Substitutions in a nanobody against a Bacillus FeS cluster biogenesis domain-containing protein

Target protein: MNITITEKAAEALKQKMKTPSSYIKLHYDTEGCGCSVDGVPVLWLVDSKNQEDEVVETNKYPILVEKSKKLFFDDCLTLDWNPNGTFQLKSANEILNGWMTLVDKTGRD

Starting nanobody: QLQLVESGGGLVQAGGSMRLSCAASRNIKYKETGWHRQAPGKQRELVAKIIRSRISYADSVKGRFTISRDNTKNTVYLQMNSLKVEDTAVYYCAALDSKERPEYWGQGTQVTVSS

The two are predicted to dock like this:
């Protein structure tokens, strides 16, 4: 799994991170449909990594991905930034989530 | 090719409600679809979206706005309740084709919230 973060996306992440100990997680969200094949990738800010999380090194920030969910992602991903204040996750062949926000899942609510 | 037409905007008093509609010229069932807004002098911002079965809202509108889609009418709705003056903006419907990355945008509908 290879994730490239654009310069604009990295700058946006820097501005949105609250503390140096926060992690960025690419979460595969299956809520709403109840099946894993209809999941949606979402971007979370979290306090810690769990045992189920794998650290994926990138050209910028490391990104957490659930080990059991890696198969739902393409091998090569790009995290980009839109002018409307959202992120975009894409592969070579498709946009996986076109207007994606960084959802704060830290314990500080 | 895909055309999006917004309607339902206008003048509303603060605390009031308004429903926006976005009619699509083609099927939008499998497209990421949402509402964005641009207030005077500000950048366009995402308000609400639907992707597959997941719905997302900007923090500033959570609990007040509800997005929905009627696939039989190819129409996306934005129900806006408890409107505030800061909700004053041009509201745009948008749709995104995951395979070819063209973004489709409507021409916008003005929403003005008076105090």

The site centers on target Trp99, which meets binder Glu32, His36, Leu46, Lys49, Ala94 and Leu96. The binder's CDR2 loop faces target Val40 and the acidic Asp29 and Asp38, while CDR3 runs along target Ile95, near Lys90. Numbering is sequential along each chain and follows no antibody scheme.

All structures and outcomes here are computed, and none has been measured in a laboratory. Each variant is built on and compared with the best design so far, initially the starting nanobody.

1. Binder Ile51 rests against target Val40 and Asn97, and binder Arg52 against target Asp38 and Val40. What follows from changing Ile51 to Tyr and Arg52 to His? Prediction: Binding is greatly reduced in the calculation, and the starting design stays. No reliable pose emerges. The rings may fit poorly around target Val40, but either substitution could be responsible.

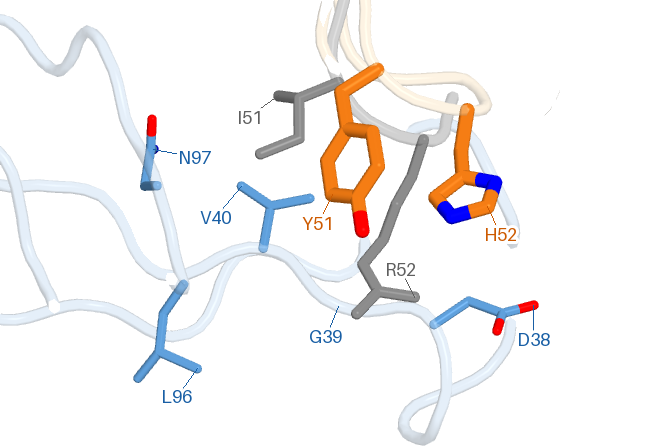
Ile51 to Tyr and Arg52 to His on the earlier pose, with old side chains gray, new ones orange and target residues, including Asp38, Val40 and Asn97, blue. Here and below, any dashes link polar atoms that lie close in one sampled model; some don't hold up in repeat predictions, and the text doesn't count them.

2. Binder Ala94 touches target Trp99, while binder Arg101 lies on target Ile95, near the similarly charged Lys90. How do Ala94 to Ile and Arg101 to Phe fare? Prediction: The calculation strongly disfavors them and cannot place the binder with confidence. Branched isoleucine may crowd target Trp99, although its effect is not isolated.

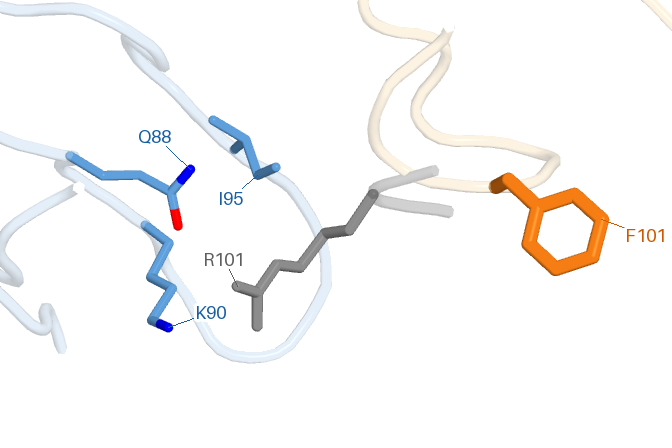
Arg101 to Phe on the earlier pose, near target Lys90 and Ile95.

3. Binder Ile51 contacts target Val40 and Asn97, and binder Arg101 sits by target Ile95 and Lys90. What about Ile51 to Leu with Arg101 to Gln? Prediction: Predicted affinity is higher, and both substitutions are carried forward. Leu51 keeps the same partners, Gln101 has no stable contact, and binder Arg52 gains a hydrogen bond to the target Gly39 backbone. Relief of repulsion from target Lys90 is plausible, though leucine may also fit better.

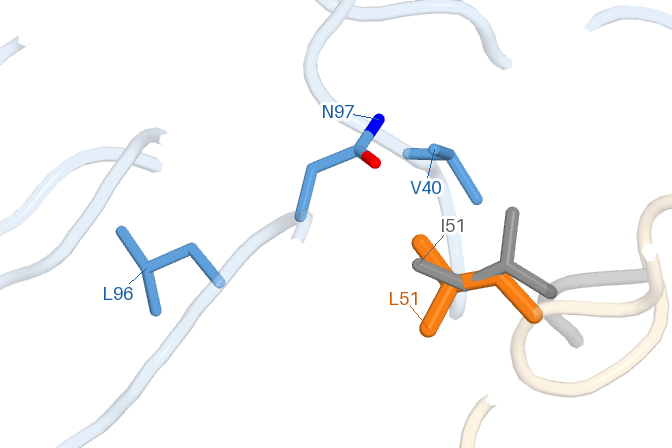
Ile51 to Leu beside target Val40, Leu96 and Asn97.

4. Binder Ser53 hydrogen-bonds to target Asp38, and binder Leu96 nestles against target Ile95, Gly98 and Trp99. What happens with Ser53 to Arg and Leu96 to Gly? Prediction: Predicted binding is sharply reduced, with no dependable pose. Glycine removes a central hydrophobic side chain and loosens the backbone, a likely cost whatever the arginine contributes.

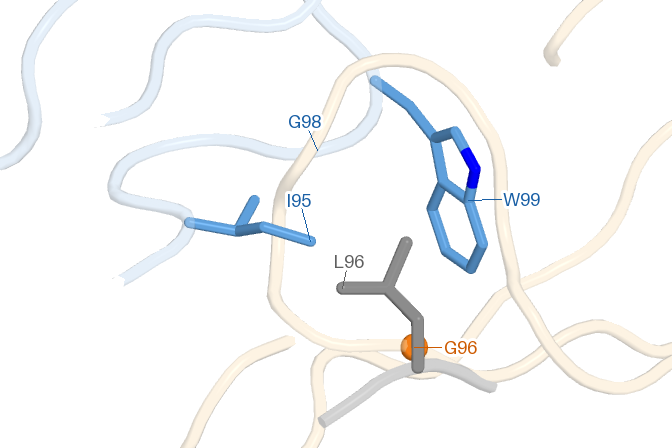
Leu96 to Gly on the earlier pose, near target Ile95, Gly98 and Trp99.

5. Binder Arg52 contacts target Asp38, Gly39 and Val40, while binder Leu96 meets target Ile95, Gly98 and Trp99. What do Arg52 to Ser and Leu96 to Phe do? Prediction: Predicted affinity is far lower, and the binder's placement is uncertain. Serine may be too short to replace arginine, or the rigid phenyl ring may not fit leucine's space.

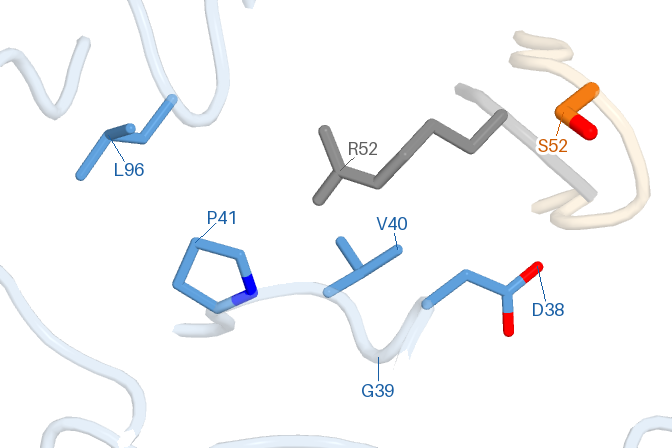
Arg52 to Ser on the earlier pose, near target Asp38, Gly39 and Val40.

6. Binder Thr33 grazes target Trp99. Binder Arg54 now touches target Val40 and hydrogen-bonds to the Glu31 backbone. How do Thr33 to Leu and Arg54 to His compare? Prediction: The pair is heavily disfavored by the calculation, which settles on no clear complex. Histidine lacks arginine's reach and most of its charge, probably a drawback beside acidic residues, and the larger leucine may add strain.

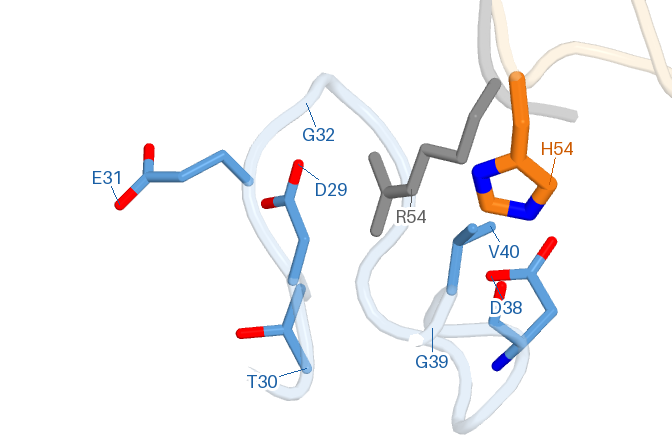
Arg54 to His on the earlier pose, near target Asp29, Glu31 and Val40.

7. Binder Gly34 only brushes target Trp99, as binder Glu100 does target Ser91, Ala92 and Ile95. What comes of Gly34 to Asp and Glu100 to Asp? Prediction: Predicted binding is much reduced. No trustworthy pose is available to explain it, but putting a charged side chain beside the target tryptophan, where there was none, could be costly.

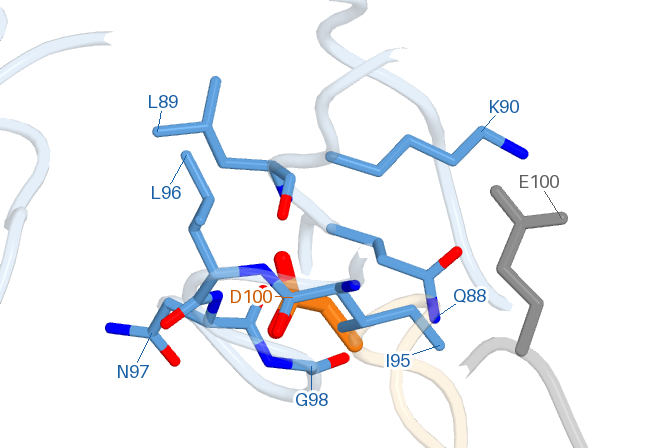
Glu100 to Asp on the earlier pose, near target Lys90 and Ile95.

8. Binder Ser53 hydrogen-bonds to target Asp38, and binder Gln101 has no regular partner. What is the effect of Ser53 to Arg with Gln101 to Leu? Prediction: Predicted affinity is far lower, and the binding arrangement is unresolved. Losing the serine's hydrogen bond might matter, but the old contacts do not explain so large a drop.

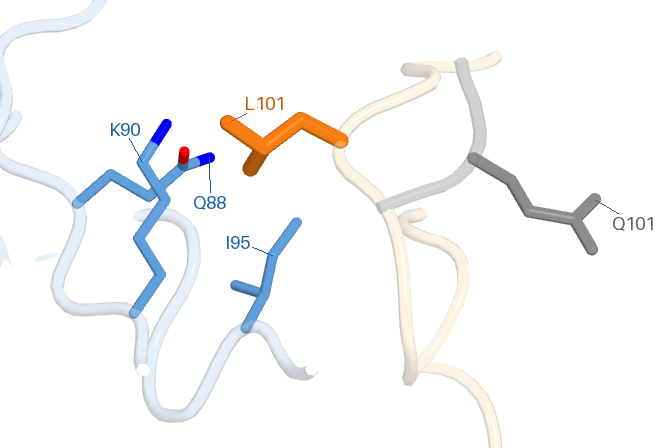
Gln101 to Leu on the earlier pose, near target Gln88, Lys90 and Ile95.

9. Binder Pro102 makes no lasting target contact, while binder Ser53 bonds to target Asp38. What if Ser53 to Arg comes with Pro102 to Ala? Prediction: Predicted binding is improved, and both are kept. Arg53 lies against target Cys33 and binder Gln101 reaches target Glu94, though binder Leu96 loses target Gly98. Ala102 has no steady partner, so removing proline may instead let CDR3 settle differently. Arg53 can evidently be accommodated, which suggests that its companions mattered in variants 4 and 8.

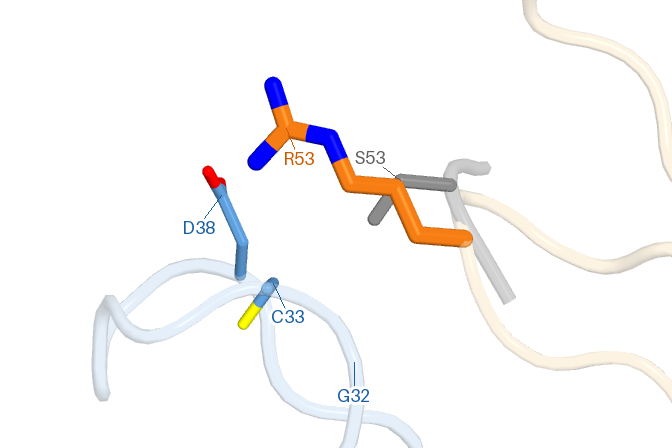
Ser53 to Arg beside target Gly32, Cys33 and Asp38.

10. Binder Ser56 has no consistent contact, and binder Gln101 now touches target Glu94 and Ile95. How does the design respond to Ser56 to Thr and Gln101 to Met? Prediction: The calculation favors this variant, which becomes the best design so far. Met101 spans target Lys90, Asn93, Glu94 and Ile95, Thr56 skims target Thr101, and binder Leu96 regains target Gly98. Flexible, uncharged methionine probably suits Ile95 and the nonpolar stems of its neighbors, though threonine may contribute.

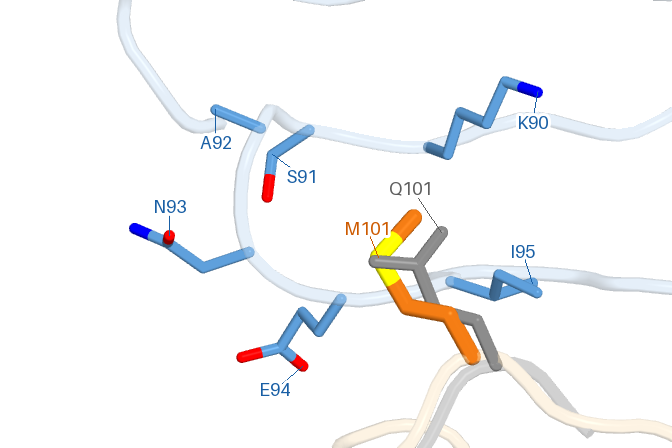
Gln101 to Met beside target Lys90 through Ile95.

11. Binder Arg53 now hydrogen-bonds to the target Gly32 backbone, and binder Met101 covers the target patch around Lys90 and Ile95. What results from Arg53 to Ser and Met101 to Arg? Prediction: Predicted affinity is lower. Ser53 finds no stable partner, while Arg101 touches target Ile95 and bonds to the Ala92 backbone. Binder Arg52 picks up target Asp38, but binder Leu96 loses target Gly98. The new contacts seem insufficient to replace the lost packing and backbone bond.

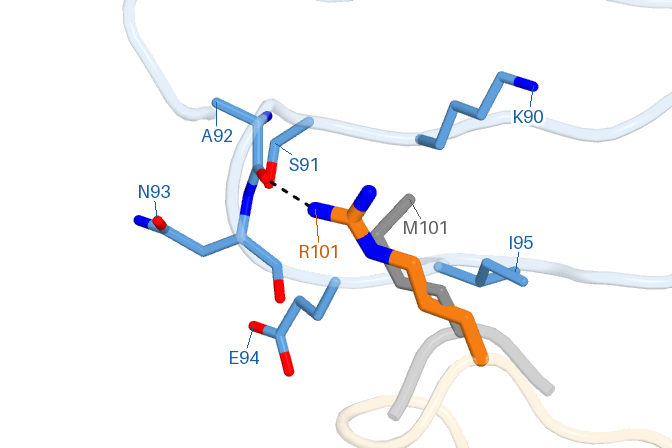
Met101 to Arg beside target Lys90, Ala92 and Ile95.

12. Binder Lys49 lies on target Trp99, hydrogen-bonding to its backbone and to Asn97. Binder Arg54 touches target Val40 and forms salt bridges with Asp29 and Glu31. What about Lys49 to His and Arg54 to Ala? Prediction: Predicted binding is reduced. His49 retains the Trp99 contacts but not Asn97, and Ala54 keeps only Val40. Binder Glu32 shifts its packing from target Gly98 and Trp99 to Asn97. The missing salt bridges and hydrogen bond are likely causes.

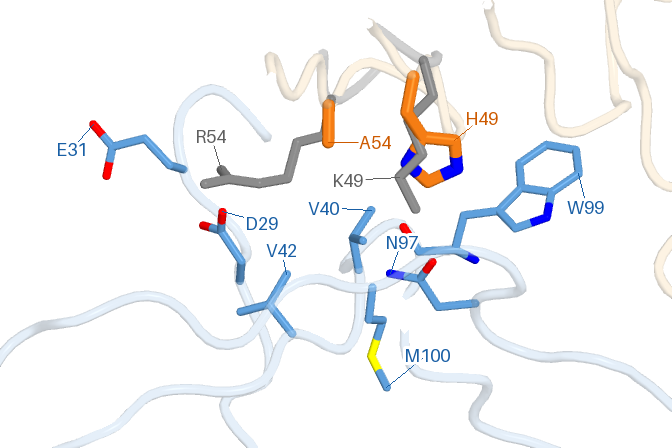
Lys49 to His and Arg54 to Ala, with target Asp29, Glu31, Asn97 and Trp99.

13. Binder Glu32 hydrogen-bonds to the backbone of target Gly98 and Trp99, and binder Arg54 pairs with target Asp29 and Glu31. Where do Glu32 to Asp and Arg54 to Gly lead? Prediction: They are strongly disfavored by the calculation, leaving no convincing pose. Aspartate keeps the charge but may fall short of the backbone, and glycine cannot form salt bridges.

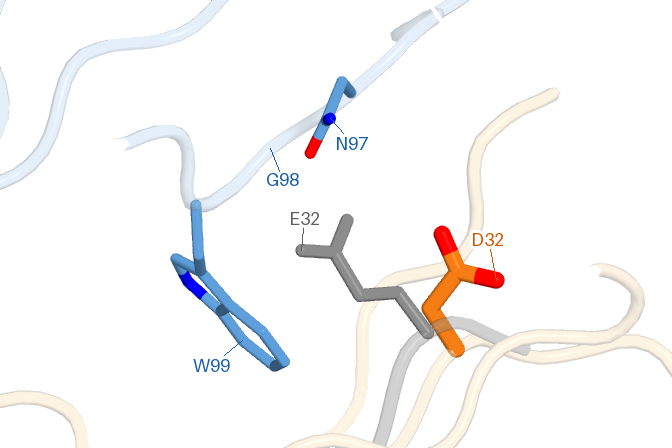
Glu32 to Asp beside target Asn97, Gly98 and Trp99.

14. Binder Lys49 bonds to target Asn97 and Trp99, and binder Arg54 to target Asp29 and Glu31. How do Lys49 to Trp and Arg54 to Thr perform? Prediction: Predicted affinity is much lower. Trp49 still meets target Trp99 and Thr54 meets target Val40, but their polar links are gone, as is a hydrogen bond from binder Glu103 to target Trp99. Packing alone appears unable to replace these interactions.

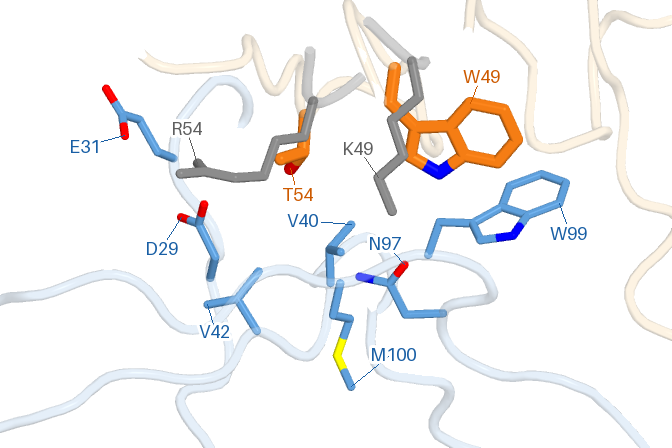
Lys49 to Trp and Arg54 to Thr, with target Asp29, Val40 and Trp99.

15. Binder Glu32 holds the target backbone at Gly98 and Trp99, and binder Leu96 touches both residues and target Ile95. What follows from Glu32 to Phe and Leu96 to Trp? Prediction: Predicted binding is greatly reduced, without a reliable docking position. Phenylalanine cannot accept glutamate's hydrogen bonds, and two large rings may overcrowd this target loop.

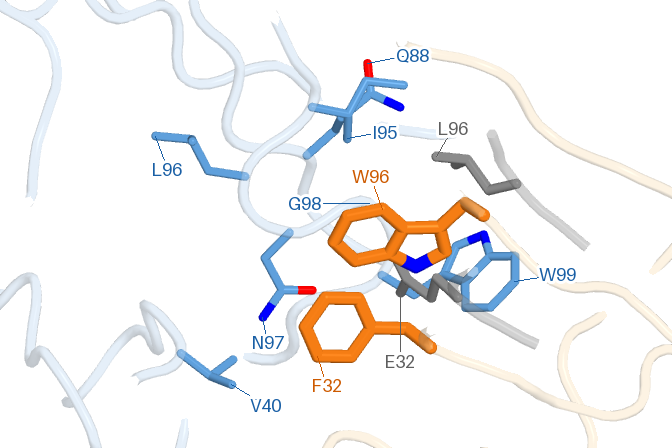
Glu32 to Phe and Leu96 to Trp, with target Ile95, Gly98 and Trp99.

16. Binder Met101 contacts target Lys90 and Asn93 through Ile95, whereas binder Ala102 lacks a steady partner. What do Met101 to Gln and Ala102 to Val bring? Prediction: Predicted affinity is far lower, and the pose is uncertain. Glutamine is tolerated in variant 9, so lost methionine packing seems an incomplete explanation. Branched valine may also distort CDR3.

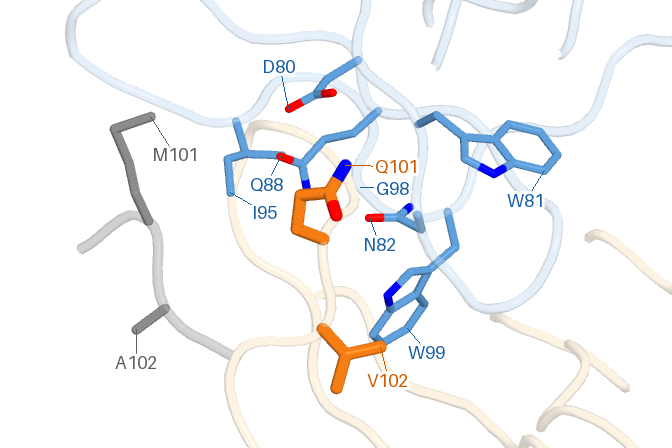
Met101 to Gln and Ala102 to Val on the earlier pose, near target Gln88, Ile95 and Trp99.

17. Neither binder Glu100 nor Ala102 consistently touches the target. What happens with Glu100 to Tyr and Ala102 to Pro? Prediction: The calculation disfavors the pair. Neither new residue gains a stable contact, and binder Met101 loses target Lys90. An indirect effect on loop shape would agree with variant 9, although proline and tyrosine cannot be judged separately.

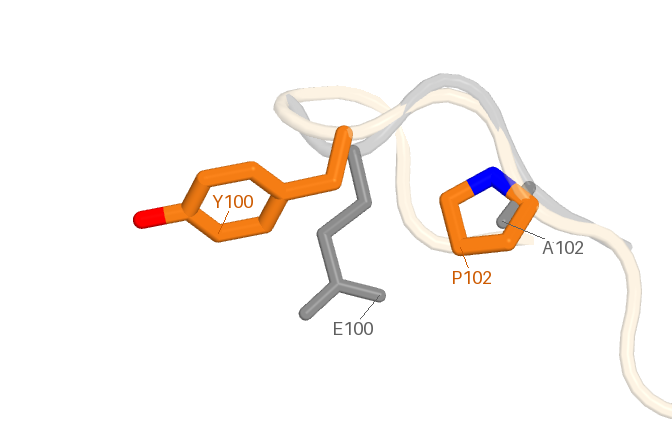
Glu100 to Tyr and Ala102 to Pro, with no target residue close enough to draw.

18. Binder Leu51 sits against target Val40 and Asn97, and binder Thr56 lightly touches target Thr101. How do Leu51 to Pro and Thr56 to Lys fare? Prediction: Predicted binding is sharply reduced, and no well-defined complex appears. Proline may bend the CDR2 backbone while giving up leucine's packing, and lysine's share is unknown.

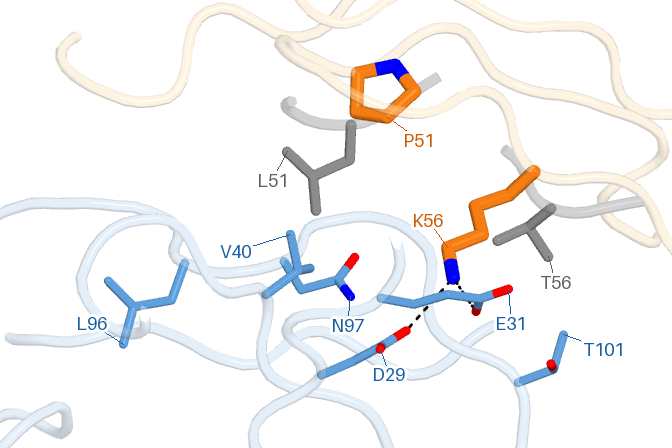
Leu51 to Pro and Thr56 to Lys on the earlier pose, near target Val40, Asn97 and Thr101.

The best design overall is variant 10: QLQLVESGGGLVQAGGSMRLSCAASRNIKYKETGWHRQAPGKQRELVAKILRRRITYADSVKGRFTISRDNTKNTVYLQMNSLKVEDTAVYYCAALDSKEMAEYWGQGTQVTVSS

It carries Ile51 to Leu, Ser53 to Arg, Ser56 to Thr, Arg101 to Met and Pro102 to Ala. The calculation strongly favors it over the start and models its interface with confidence.

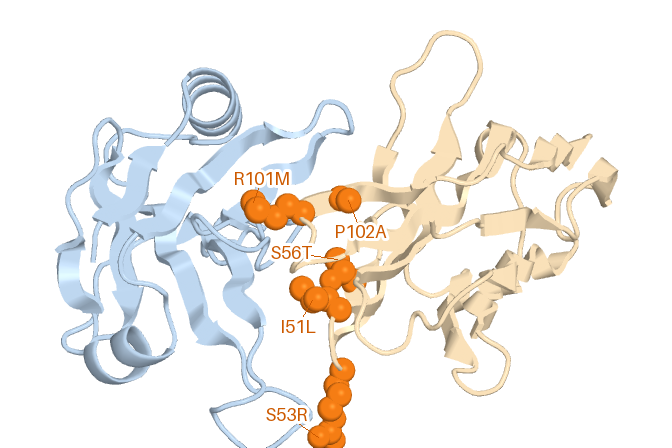
The final complex, with the target pale blue, the binder pale orange and side chains that differ from the start as orange spheres.

The predictions favor a binder that fits closely around target Trp99, using His36, Leu46, a small Ala94 and an aliphatic Leu96. Long polar side chains at binder Glu32, Lys49 and Glu103 supply hydrogen bonds to the same target loop. In CDR2, they favor aliphatic Leu51 and long Arg52 against target Val40, Arg53 reaching the target Gly32 backbone, and positive Arg54 paired with target Asp29 and Glu31. In CDR3, they favor flexible, neutral Met101 between target Lys90 and Ile95, followed by a small Ala102, while binder Ser98 bonds to the target Ile95 backbone and binder Lys99 pairs with target Glu94.

Because the substitutions come in pairs, lessons about single positions remain inferences. The predictions argue against adding bulk or charge close to target Trp99, shortening binder Glu32, removing the positive charges at binder positions 49 and 54, placing arginine beside target Lys90, and restricting the binder backbone with proline at 51 or with proline or valine at 102.